The target was Cupin 2 conserved barrel domain-containing protein from unclassified candidate division Zixibacteria.

Target sequence (residues written without a prefix): MKLKKEEIPVALKLPVATFRVSEWDDMAVAYVKLAAGADATPLLEGLQGDKCQCPHWGYMLEGAIHVRYSNGDEEVCKAGEMFYWPAGHTVWVKEDTAFVEFSPKKELKKVYDHIGNKVASVS

Starting antibody Fv (heavy chain H: and light chain L:, each numbered sequentially): VH: QVQLVQSGGGVVQPRRSLRLSCAASGFSVSNAIIHWVRQAPGKGLEWVAVILSIFSLNYYADSVKGRFTVSRDNSKNTLYLQMNSLRAEDTSVYYCAREGNYDIGYSDGQNLIDTWGQGTLVTVSS VL: QPVLTQPPSASGSPGQRVTISCSGSSSNIGRNSVNWYQQLPGTAPKLLIYSNNKRPSGVPDRFSGSKSGTSASLAISGLQSEDEAVYYCAAYAGELSAEVVFGGGTKLTVL

Computed backbone of the complex, before any changes:
């Protein structure tokens, strides 16, 4: 089973971010593009520790992403690197960035629902 | 209930300035994504600008860059479009519009404009 | 010049089905969902269809939307006189764009 990037449905779209996600069994497979200036930190406010609690496994395609963990450690993941972001992380980019990530679908949905409620404010 | 109530339009001479207001209710402008869209008489819809309040990021159509500025006042829950150096081709009904998502989920959710203000006519003439 | 292409007009008799097309590109409709807006004379646009084929509360199920490749379609079945309006399709301009692009609008006349 395979999909081209353009065939993956858009699950979450913000003006500075596009999350294309397909559900294969219990996993979400995502192709993510972020514009320079995108920052997850204000979107994650209200979750445990104000951080994403969904673990991500992935691979950087373009650009670089800054990561901060709950323990205060920070790192930068660059194009060509595989990554693992355990529960308790936030991310931001200073340049246009693209990556693929694999996550448990139920935990990812909780994060996307929170982000959507944060920006939509309609209940 | 989400609402956008607009004011501040009118007739103005070329090269002058005008500020449009967009008062929000039913949501906080501090987290909102608000577009400005205009419609020239007898014409279609044209995107003008957006404020991504939560990120403090603003974007503009090429036709208005350097002349128009979007802003907000959180204490009044109000957004503004400051229009400087106005030209005849800026004559339009101006709408503020909220980007929302009725069905957020990673199988079919996507944010786009869901709520429009009533529109404010700006006429630029000598 | 509108970025998305719609026919400038469409017409039908009461009770008939009308389809309005919207043609875009791989950068907009090909990568993003399509919304449809109804604009009655002298009023602001109103959301009619979101996420390609979903109806907000209060929109009758005789309105339906679809998307295939770089094109989208709005169908109105059981046409009624109050459906006489201008219909616009819209999508984001690209994957990392904050710009919304619109079709030129289709004026629907009920005969």
């Amino acid at each position: 089973m395979k999909l081209k990037k353009e065939e993956i449905p858009v699950a979450l779209k913000l003006p500075v971010a596009t999350f294309r996600v397909s559900e294969w069994d219990d996993m979400a497979v995502a192709y993510v593009k972020l514009a320079a200036g995108a920052d997850a930190t204000p979107l994650l406010e209200g979750l445990q520790g104000d951080k994403c609690q969904c673990p991500h496994w992935g691979y950087m395609l373009e650009g670089a992403i800054h990561v901060r963990y709950s323990n205060g450690d920070e790192e930068v993941c660059k194009a060509g690197e595989m990554f693992y972001w355990p529960a308790g992380h936030t991310v931001w980019v200073k340049e246009d960035t693209a990556f693929v990530e694999f996550s448990p679908k139920k935990e990812l949905k909780k994060v996307y629902d929170h982000i959507g409620n944060k920006v939509a404010s309609v209940s | 209930q989400v609402q956008l109530v607009q004011s501040g339009g009118g007739v103005v001479q070329p090269r002058r300035s005008l500020r449009l207001s967009c008062a929000a209710s039913g949501f906080s402008v501090s987290n909102a994504i608000i577009h400005w869209v205009r419609q020239a008489p007898g014409k279609g819809l044209e995107w003008v600008a957006v404020i991504l309040s939560i990120f403090s990021l603003n974007y503009y159509a090429d036709s208005v860059k350097g002349r128009f500025t979007v802003s907000r006042d959180n204490s009044k829950n109000t957004l503004y479009l400051q229009m400087n150096s106005l030209r005849a081709e800026d004559t339009s009904v101006y709408y503020c519009a909220r980007e929302g998502n009725y069905d957020i989920g990673y199988s079919d959710g996507q944010n786009l404009i869901d709520t429009w203000g009533q529109g404010t006519l700006v006429t630029v003439s000598s | 010049q509108p970025v998305l292409t719609q026919p400038p007009s469409a017409s039908g008799s009461p009770g008939q089905r009308v389809t309005i097309s919207c043609s875009g590109s791989s950068s907009n409709i090909g990568r993003n969902s399509v919304n449809w807006y109804q604009q009655l004379p002298g009023t602001a646009p109103k959301l009619l269809i979101y996420s390609n084929n979903k109806r907000p509360s209060g929109v009758p199920d005789r309105f339906s939307g679809s998307k295939s490749g770089t094109s989208a379609s709005l169908a109105i079945s059981g046409l009624q006189s109050e459906d006489e309006a201008v219909y616009y399709c819209a999508a984001y301009a690209g994957e990392l764009s904050a710009e919304v692009v619109f079709g030129g609008g289709t004026k629907l006349t009920v005969l």

All structures and binding outcomes below were computed, and none was measured.

## Candidate 1

H:L52K with H:Y106F ranked far lower than the starting design. The candidate could not be placed reliably on the target, so its contacts were unknown. Originally, H:L52 in CDR-H2 lay against P15, while H:Y106 in CDR-H3 sat among A11, V21, E23, L108, K109 and Y112 and hydrogen-bonded to the K105 backbone. Either a charge beside P15 or the missing hydroxyl could have been responsible.

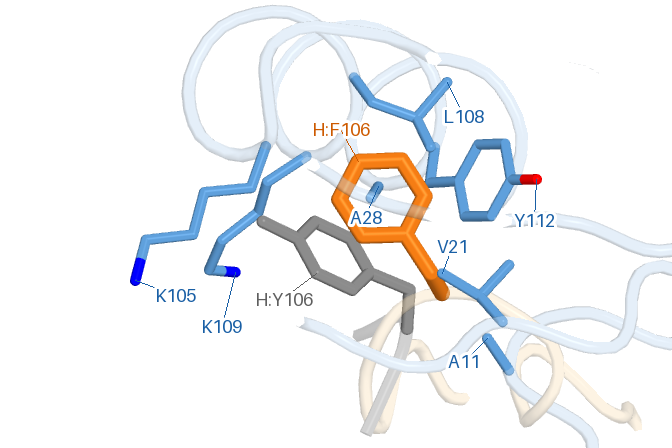
H:Y106F is shown near A11, V21, L108 and Y112 with the variant laid onto the earlier pose, the old side chain gray, the new one orange and target residues blue. Throughout, dashed lines are the polar contacts of just the one model drawn; the discussion ignores those that don't recur across predictions.

## Candidate 2

L:L96I and L:A98Y, both in CDR-L3, made predicted binding far weaker, and the starting design remained the running best. L:L96 had contacted K33, L34 and A35, and L:A98 had rested against P15. No dependable pose emerged for the variant. A tyrosine may not have fitted where alanine did, although the two substitutions could not be separated here.

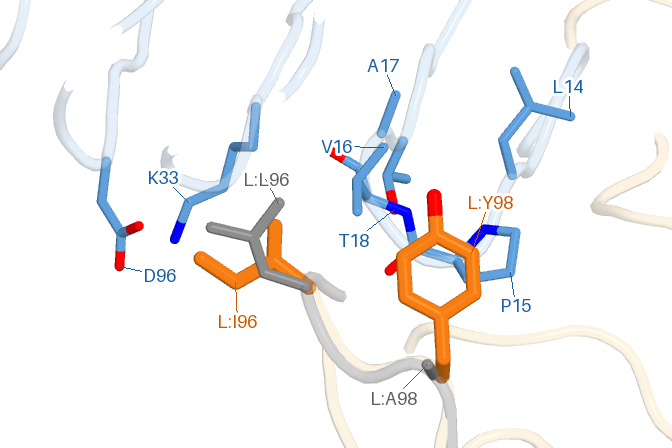
L:L96I and L:A98Y are shown near P15, V16 and K33, with the variant laid onto the earlier pose.

## Candidate 3

With H:F55L and H:D103F, predicted affinity increased, and this candidate became the running best. In CDR-H2, H:F55 had touched V16, D39 and L43, whereas leucine met P42 and L43, a nonpolar helical patch suited to an aliphatic side chain. H:103 in CDR-H3 had no persistent target contact as either residue. Elsewhere, H:S28 and H:N31 gained hydrogen bonds to S121. Neither substitution could be credited alone.

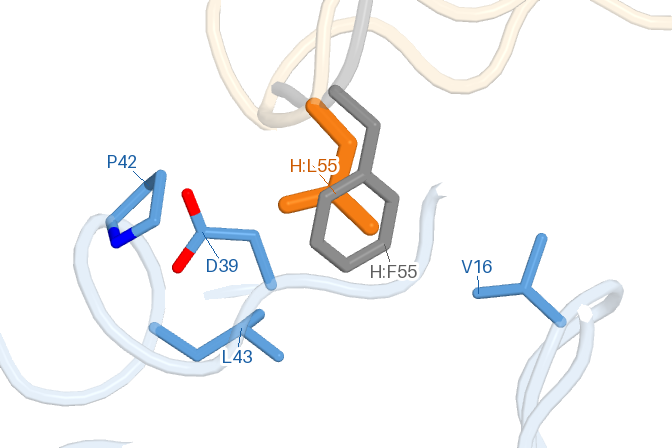
H:F55L is shown with V16, D39, P42 and L43.

## Candidate 4

The L:Y92K variant was predicted to bind worse than the running best. The CDR-L3 tyrosine had lain against K13, but lysine only grazed P15. Hydrogen bonds from CDR-H1 to S121 and S123 disappeared, while new ones formed from H:N101 to V119 and from L:N32 to K13. An aromatic ring can cover the aliphatic stem of a lysine, and losing that contact probably contributed.

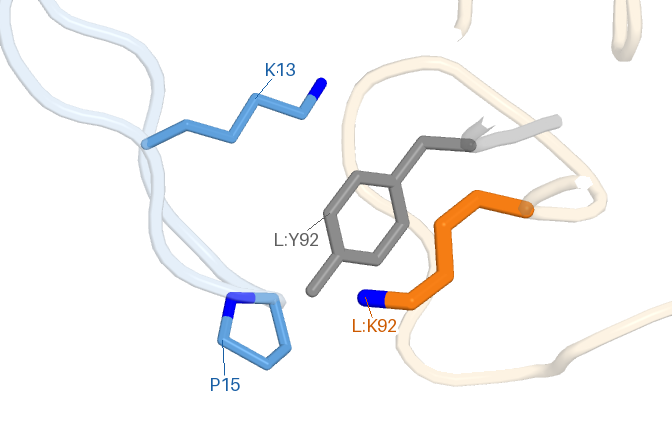
L:Y92K is shown with K13 and P15.

## Candidate 5

H:Y59I caused a large decrease in predicted affinity and was discarded. H:Y59 in CDR-H2 had contacted V16, whereas isoleucine made no lasting contact with the target. The hydrogen bond from H:R98 to the A120 backbone was also lost. Hydrophobicity alone appeared insufficient at this position, perhaps because the shorter, branched side chain could not reach V16.

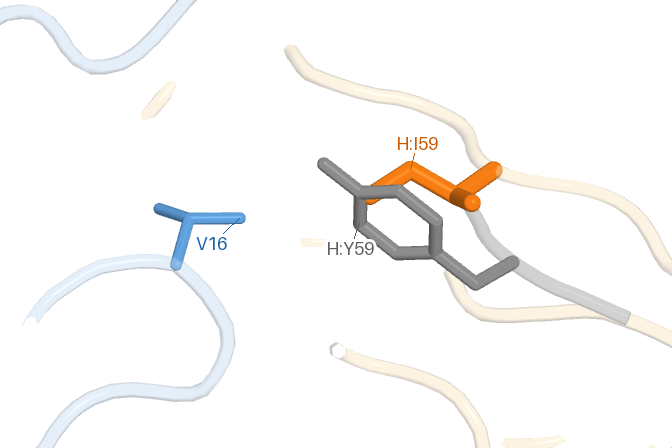
H:Y59I is shown with V16.

## Candidate 6

Combining H:A32I with L:S97Y ranked far below the running best. Both original residues had been marginal, with H:A32 in CDR-H1 brushing V119 and L:S97 in CDR-L3 brushing K13 and P15. The isoleucine now contacted S121 and the tyrosine contacted K13 and L14, but H:G26, H:S28 and H:N31 lost their hydrogen bonds to S121 and S123. Added bulk at either site may have displaced the target's C-terminal tail.

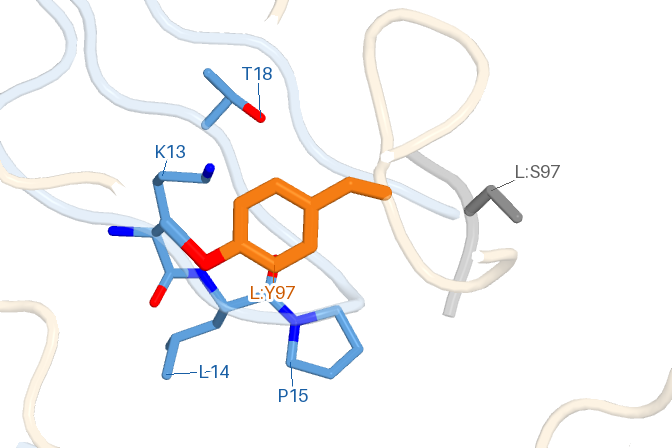
L:S97Y is shown with K13, L14, P15 and T18.

## Candidate 7

Predicted binding was essentially unchanged by H:N111S, which was not carried forward. The CDR-H3 asparagine had only skimmed K13 and L14, and serine had no regular contact. The backbone hydrogen bond between H:G26 and S123 was lost as well, suggesting that neither this bond nor the asparagine side chain contributed much.

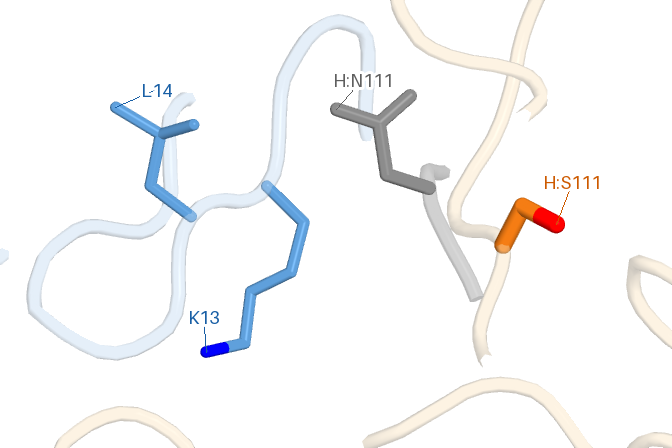
H:N111S is shown with K13 and L14.

## Candidate 8

H:I33L together with H:N101D weakened predicted binding, so the running best was retained. H:I33 in CDR-H1 had bridged P15 and V119, while leucine kept only P15. In CDR-H3, the faint contact of H:N101 with G116 vanished with aspartate. H:L52 also left V16, although H:L57 and H:Y102 picked up V16 and V119, respectively. Either the altered branching or the new charge could have accounted for the decline.

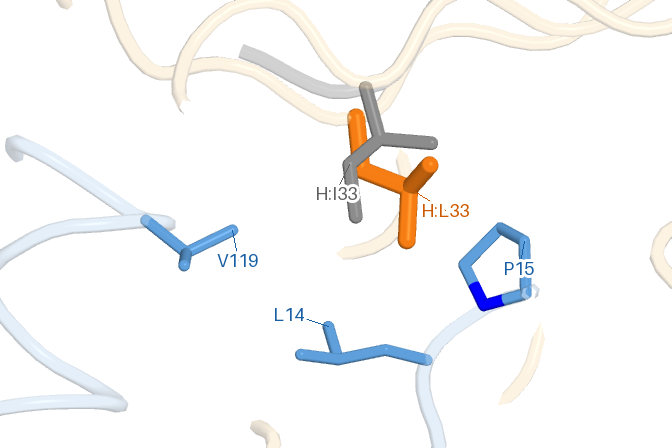
H:I33L is shown with L14, P15 and V119.

## Candidate 9

H:Y106F, this time alone, ranked higher and was adopted as the running best. In the previous running best, unlike the starting design, H:Y106 had held no stable contact. Phenylalanine settled between the strand residues A11, V21, E23 and A28 and the helix residues K105, L108, K109 and Y112. H:F103 also gained contacts with A11 and K109.

A ring without a hydroxyl was plausibly easier to bury in this largely nonpolar pocket. The result pointed to H:L52K as the likelier liability in candidate 1, though the backgrounds differed.

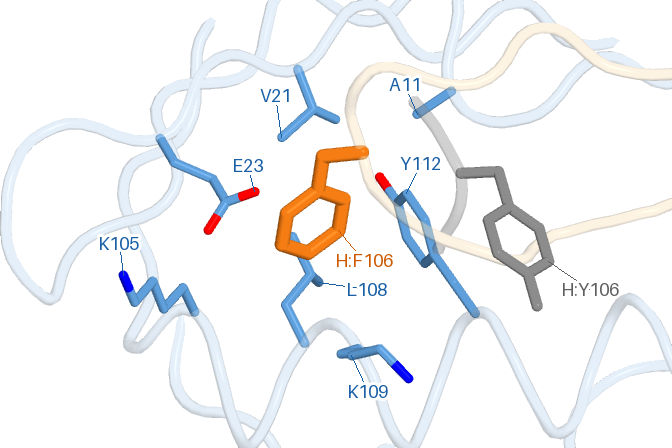
H:Y106F is shown among A11, V21, L108, K109 and Y112, with the old binder laid onto the new pose.

## Candidate 10

Predicted affinity fell sharply with H:I54D, and the substitution was rejected. H:I54 in CDR-H2 had nestled against P42, L43 and K118. Aspartate gave up these contacts and lay close to the negatively charged E45. Lost hydrophobic burial and charge repulsion probably acted together.

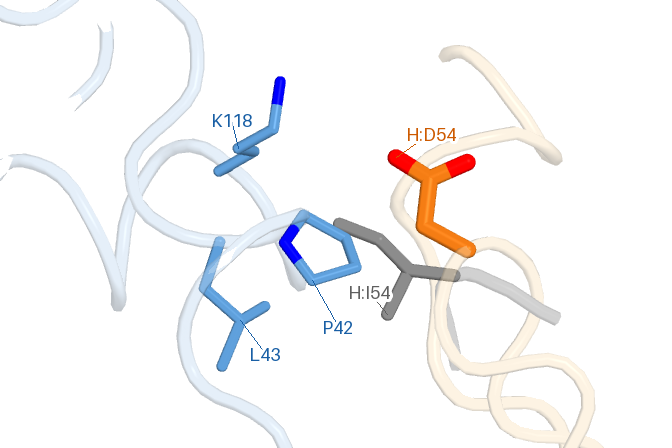
H:I54D is shown with P42, L43 and K118.

## Candidate 11

The H:F27Y variant ranked about level with the running best and was not kept. The CDR-H1 phenylalanine had lightly touched A120, S121 and V122, and tyrosine made firmer contact with S121. The added hydroxyl appeared to be tolerated beside the target's tail without providing any benefit.

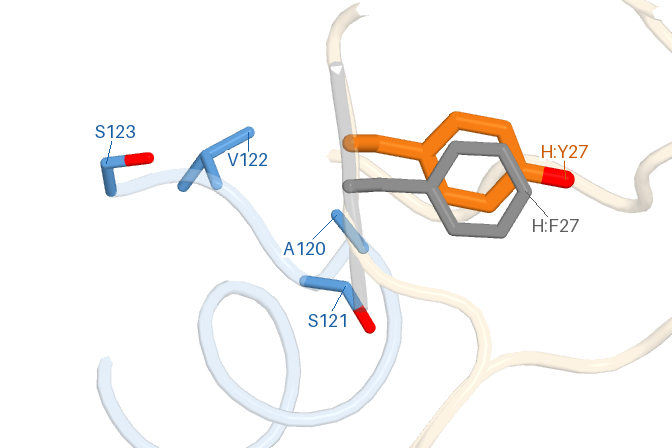
H:F27Y is shown with A120, S121, V122 and S123.

## Candidate 12

L:R31S strengthened predicted binding and gave a new running best. The CDR-L1 arginine had formed a salt bridge with E6 but also sat near the positive charge of K5. Serine removed both interactions and preserved the backbone hydrogen bond to R20, and the bond between H:G26 and S123 returned. Relieving repulsion in this basic region may have been worth more than the salt bridge.

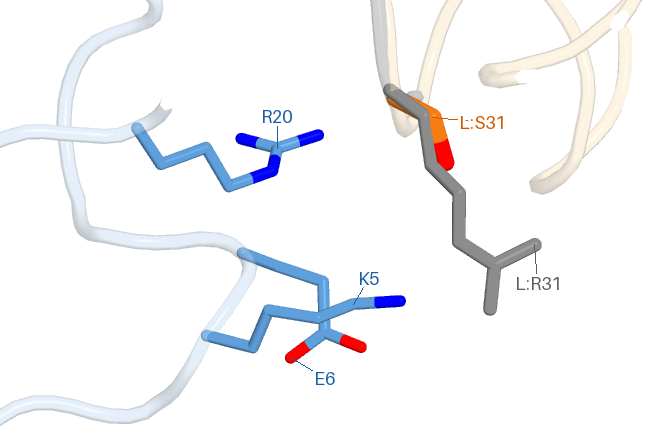
L:R31S is shown with K5, E6 and R20.

## Candidate 13

Tested alone, L:L96I left predicted affinity about the same and was not adopted. Isoleucine kept the leucine's contacts with K33, L34, A35 and D96 and added V16. H:G109 gained a backbone hydrogen bond to V10, while L:A98 lost its contact with P15. The site apparently accepted either aliphatic shape, making L:A98Y the more probable cause of the drop in candidate 2.

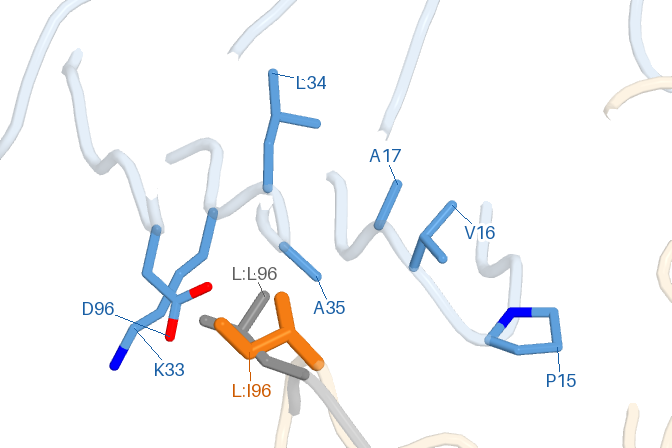
L:L96I is shown with V16, K33, L34, A35 and D96.

## Candidate 14

A candidate carrying H:G109M and L:G94D was predicted to bind worse and was set aside. Methionine in CDR-H3 only skirted V10 and A11, as glycine had, and aspartate in CDR-L3 lost the glycine's slight contact with K13. The backbone hydrogen bond from H:S28 to S121 also disappeared. Neither side chain added a useful contact, and either might have restricted a loop conformation that glycine allowed.

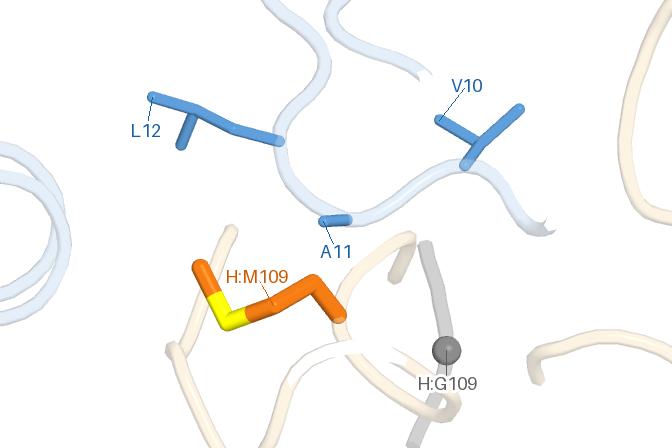
H:G109M is shown with V10, A11 and L12.

## Candidate 15

L:Y92A ranked lower than the running best. Alanine scarcely reached K13, which the tyrosine had covered. H:F103 lost K109 and L:A98 lost P15, despite gains elsewhere that included H:N111 against K13. Since lysine had also fared worse here, the shared explanation was probably the absence of the tyrosine ring.

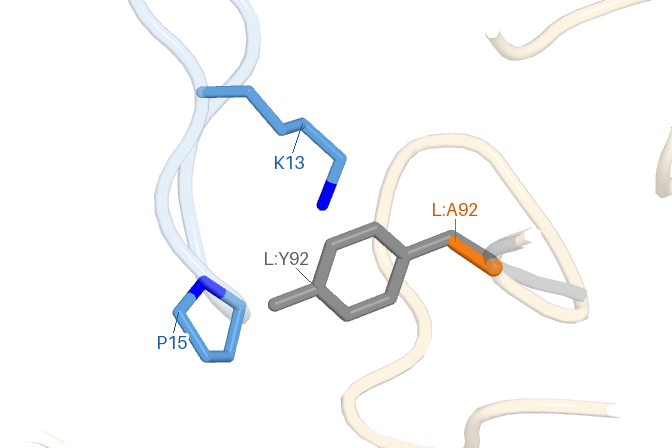
L:Y92A is shown with K13 and P15.

## Candidate 16

H:E99R made predicted binding much weaker and was dropped. The CDR-H3 glutamate had been only loosely in touch with K13 and P15. Arginine formed a hydrogen bond to the K13 backbone, but H:F103 lost A11 and K109, and H:G26 lost its bond to S123. A longer, positive side chain near K13 may have unsettled the loop, at a cost the new bond did not repay.

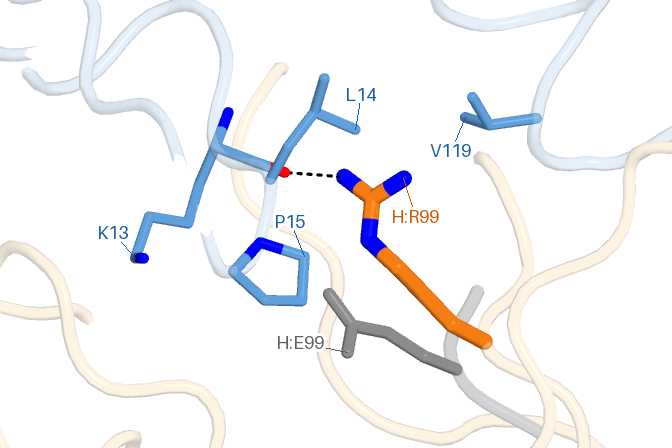
H:E99R is shown with K13, L14, P15 and V119.

## Candidate 17

With H:L57S and L:S97D, predicted affinity decreased greatly, and the running best stood. H:L57 in CDR-H2 had been at the fringe of V16 and G37, and L:S97 at the fringe of K13 and P15. The variant's pose was too uncertain to assign contacts, and the light original contacts did not explain so large an effect. As in candidate 6, serine was replaced by a larger residue, but again not in isolation.

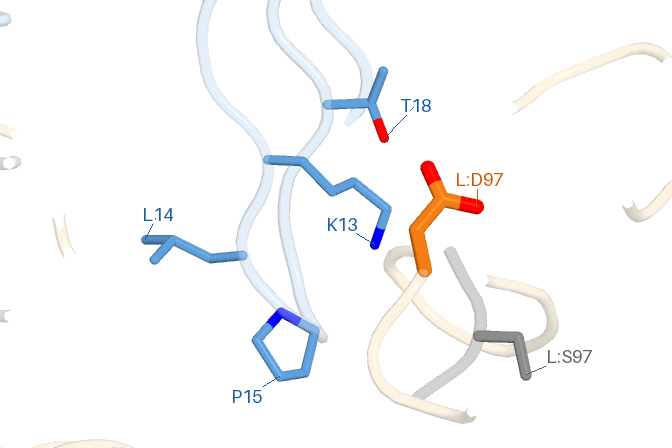
L:S97D is shown near K13, L14, P15 and T18, with the variant laid onto the earlier pose.

## Final design

Candidate 12 was the overall best, carrying H:F55L, H:D103F, H:Y106F and L:R31S. It ranked far higher than the starting design, and its interface was predicted with confidence.

Final sequence: VH: QVQLVQSGGGVVQPRRSLRLSCAASGFSVSNAIIHWVRQAPGKGLEWVAVILSILSLNYYADSVKGRFTVSRDNSKNTLYLQMNSLRAEDTSVYYCAREGNYFIGFSDGQNLIDTWGQGTLVTVSS VL: QPVLTQPPSASGSPGQRVTISCSGSSSNIGSNSVNWYQQLPGTAPKLLIYSNNKRPSGVPDRFSGSKSGTSASLAISGLQSEDEAVYYCAAYAGELSAEVVFGGGTKLTVL

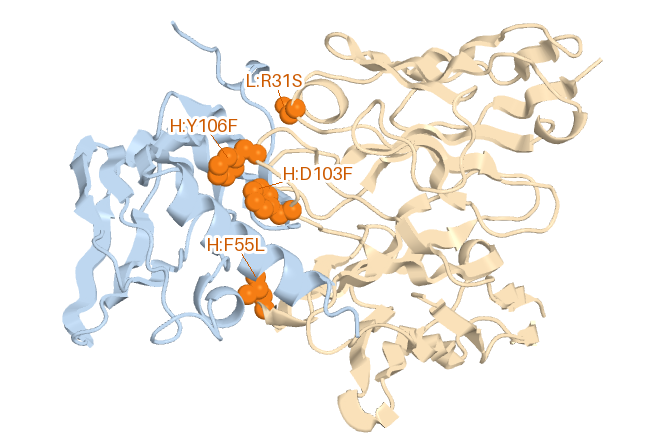
The final complex is shown with the target pale blue, the binder pale orange and the side chains that differ from the start as orange spheres.

## What the predictions favored

The predictions favored nonpolar side chains at three sites. In the pocket lined by A11, V21, L108 and Y112, phenylalanine was preferred to tyrosine at H:106, with H:F103 alongside. The P42 and L43 patch was covered by the aliphatic H:I54 and H:L55. The P15 and V16 loop was enclosed by H:I33, H:L52, H:Y59 and the small L:A98. Tyrosine was favored at H:59 and, against K13, at L:92, while leucine and isoleucine served equally at L:96.

Polar contacts surrounded these sites. L:E95, which was never varied, formed salt bridges with K5, R20 and K33, and nearby L:31 did better as serine than as arginine. CDR-H1 and H:R98 held the target's tail from A120 to S123 through hydrogen bonds.

The clearest things to avoid were a negative charge at H:54, arginine at H:99, and loss of the tyrosine at H:59 or L:92. Evidence from paired substitutions also argued, less firmly, against lysine at H:52 and larger residues at L:97 and L:98. New contacts did not improve predicted binding when they came at the expense of established ones.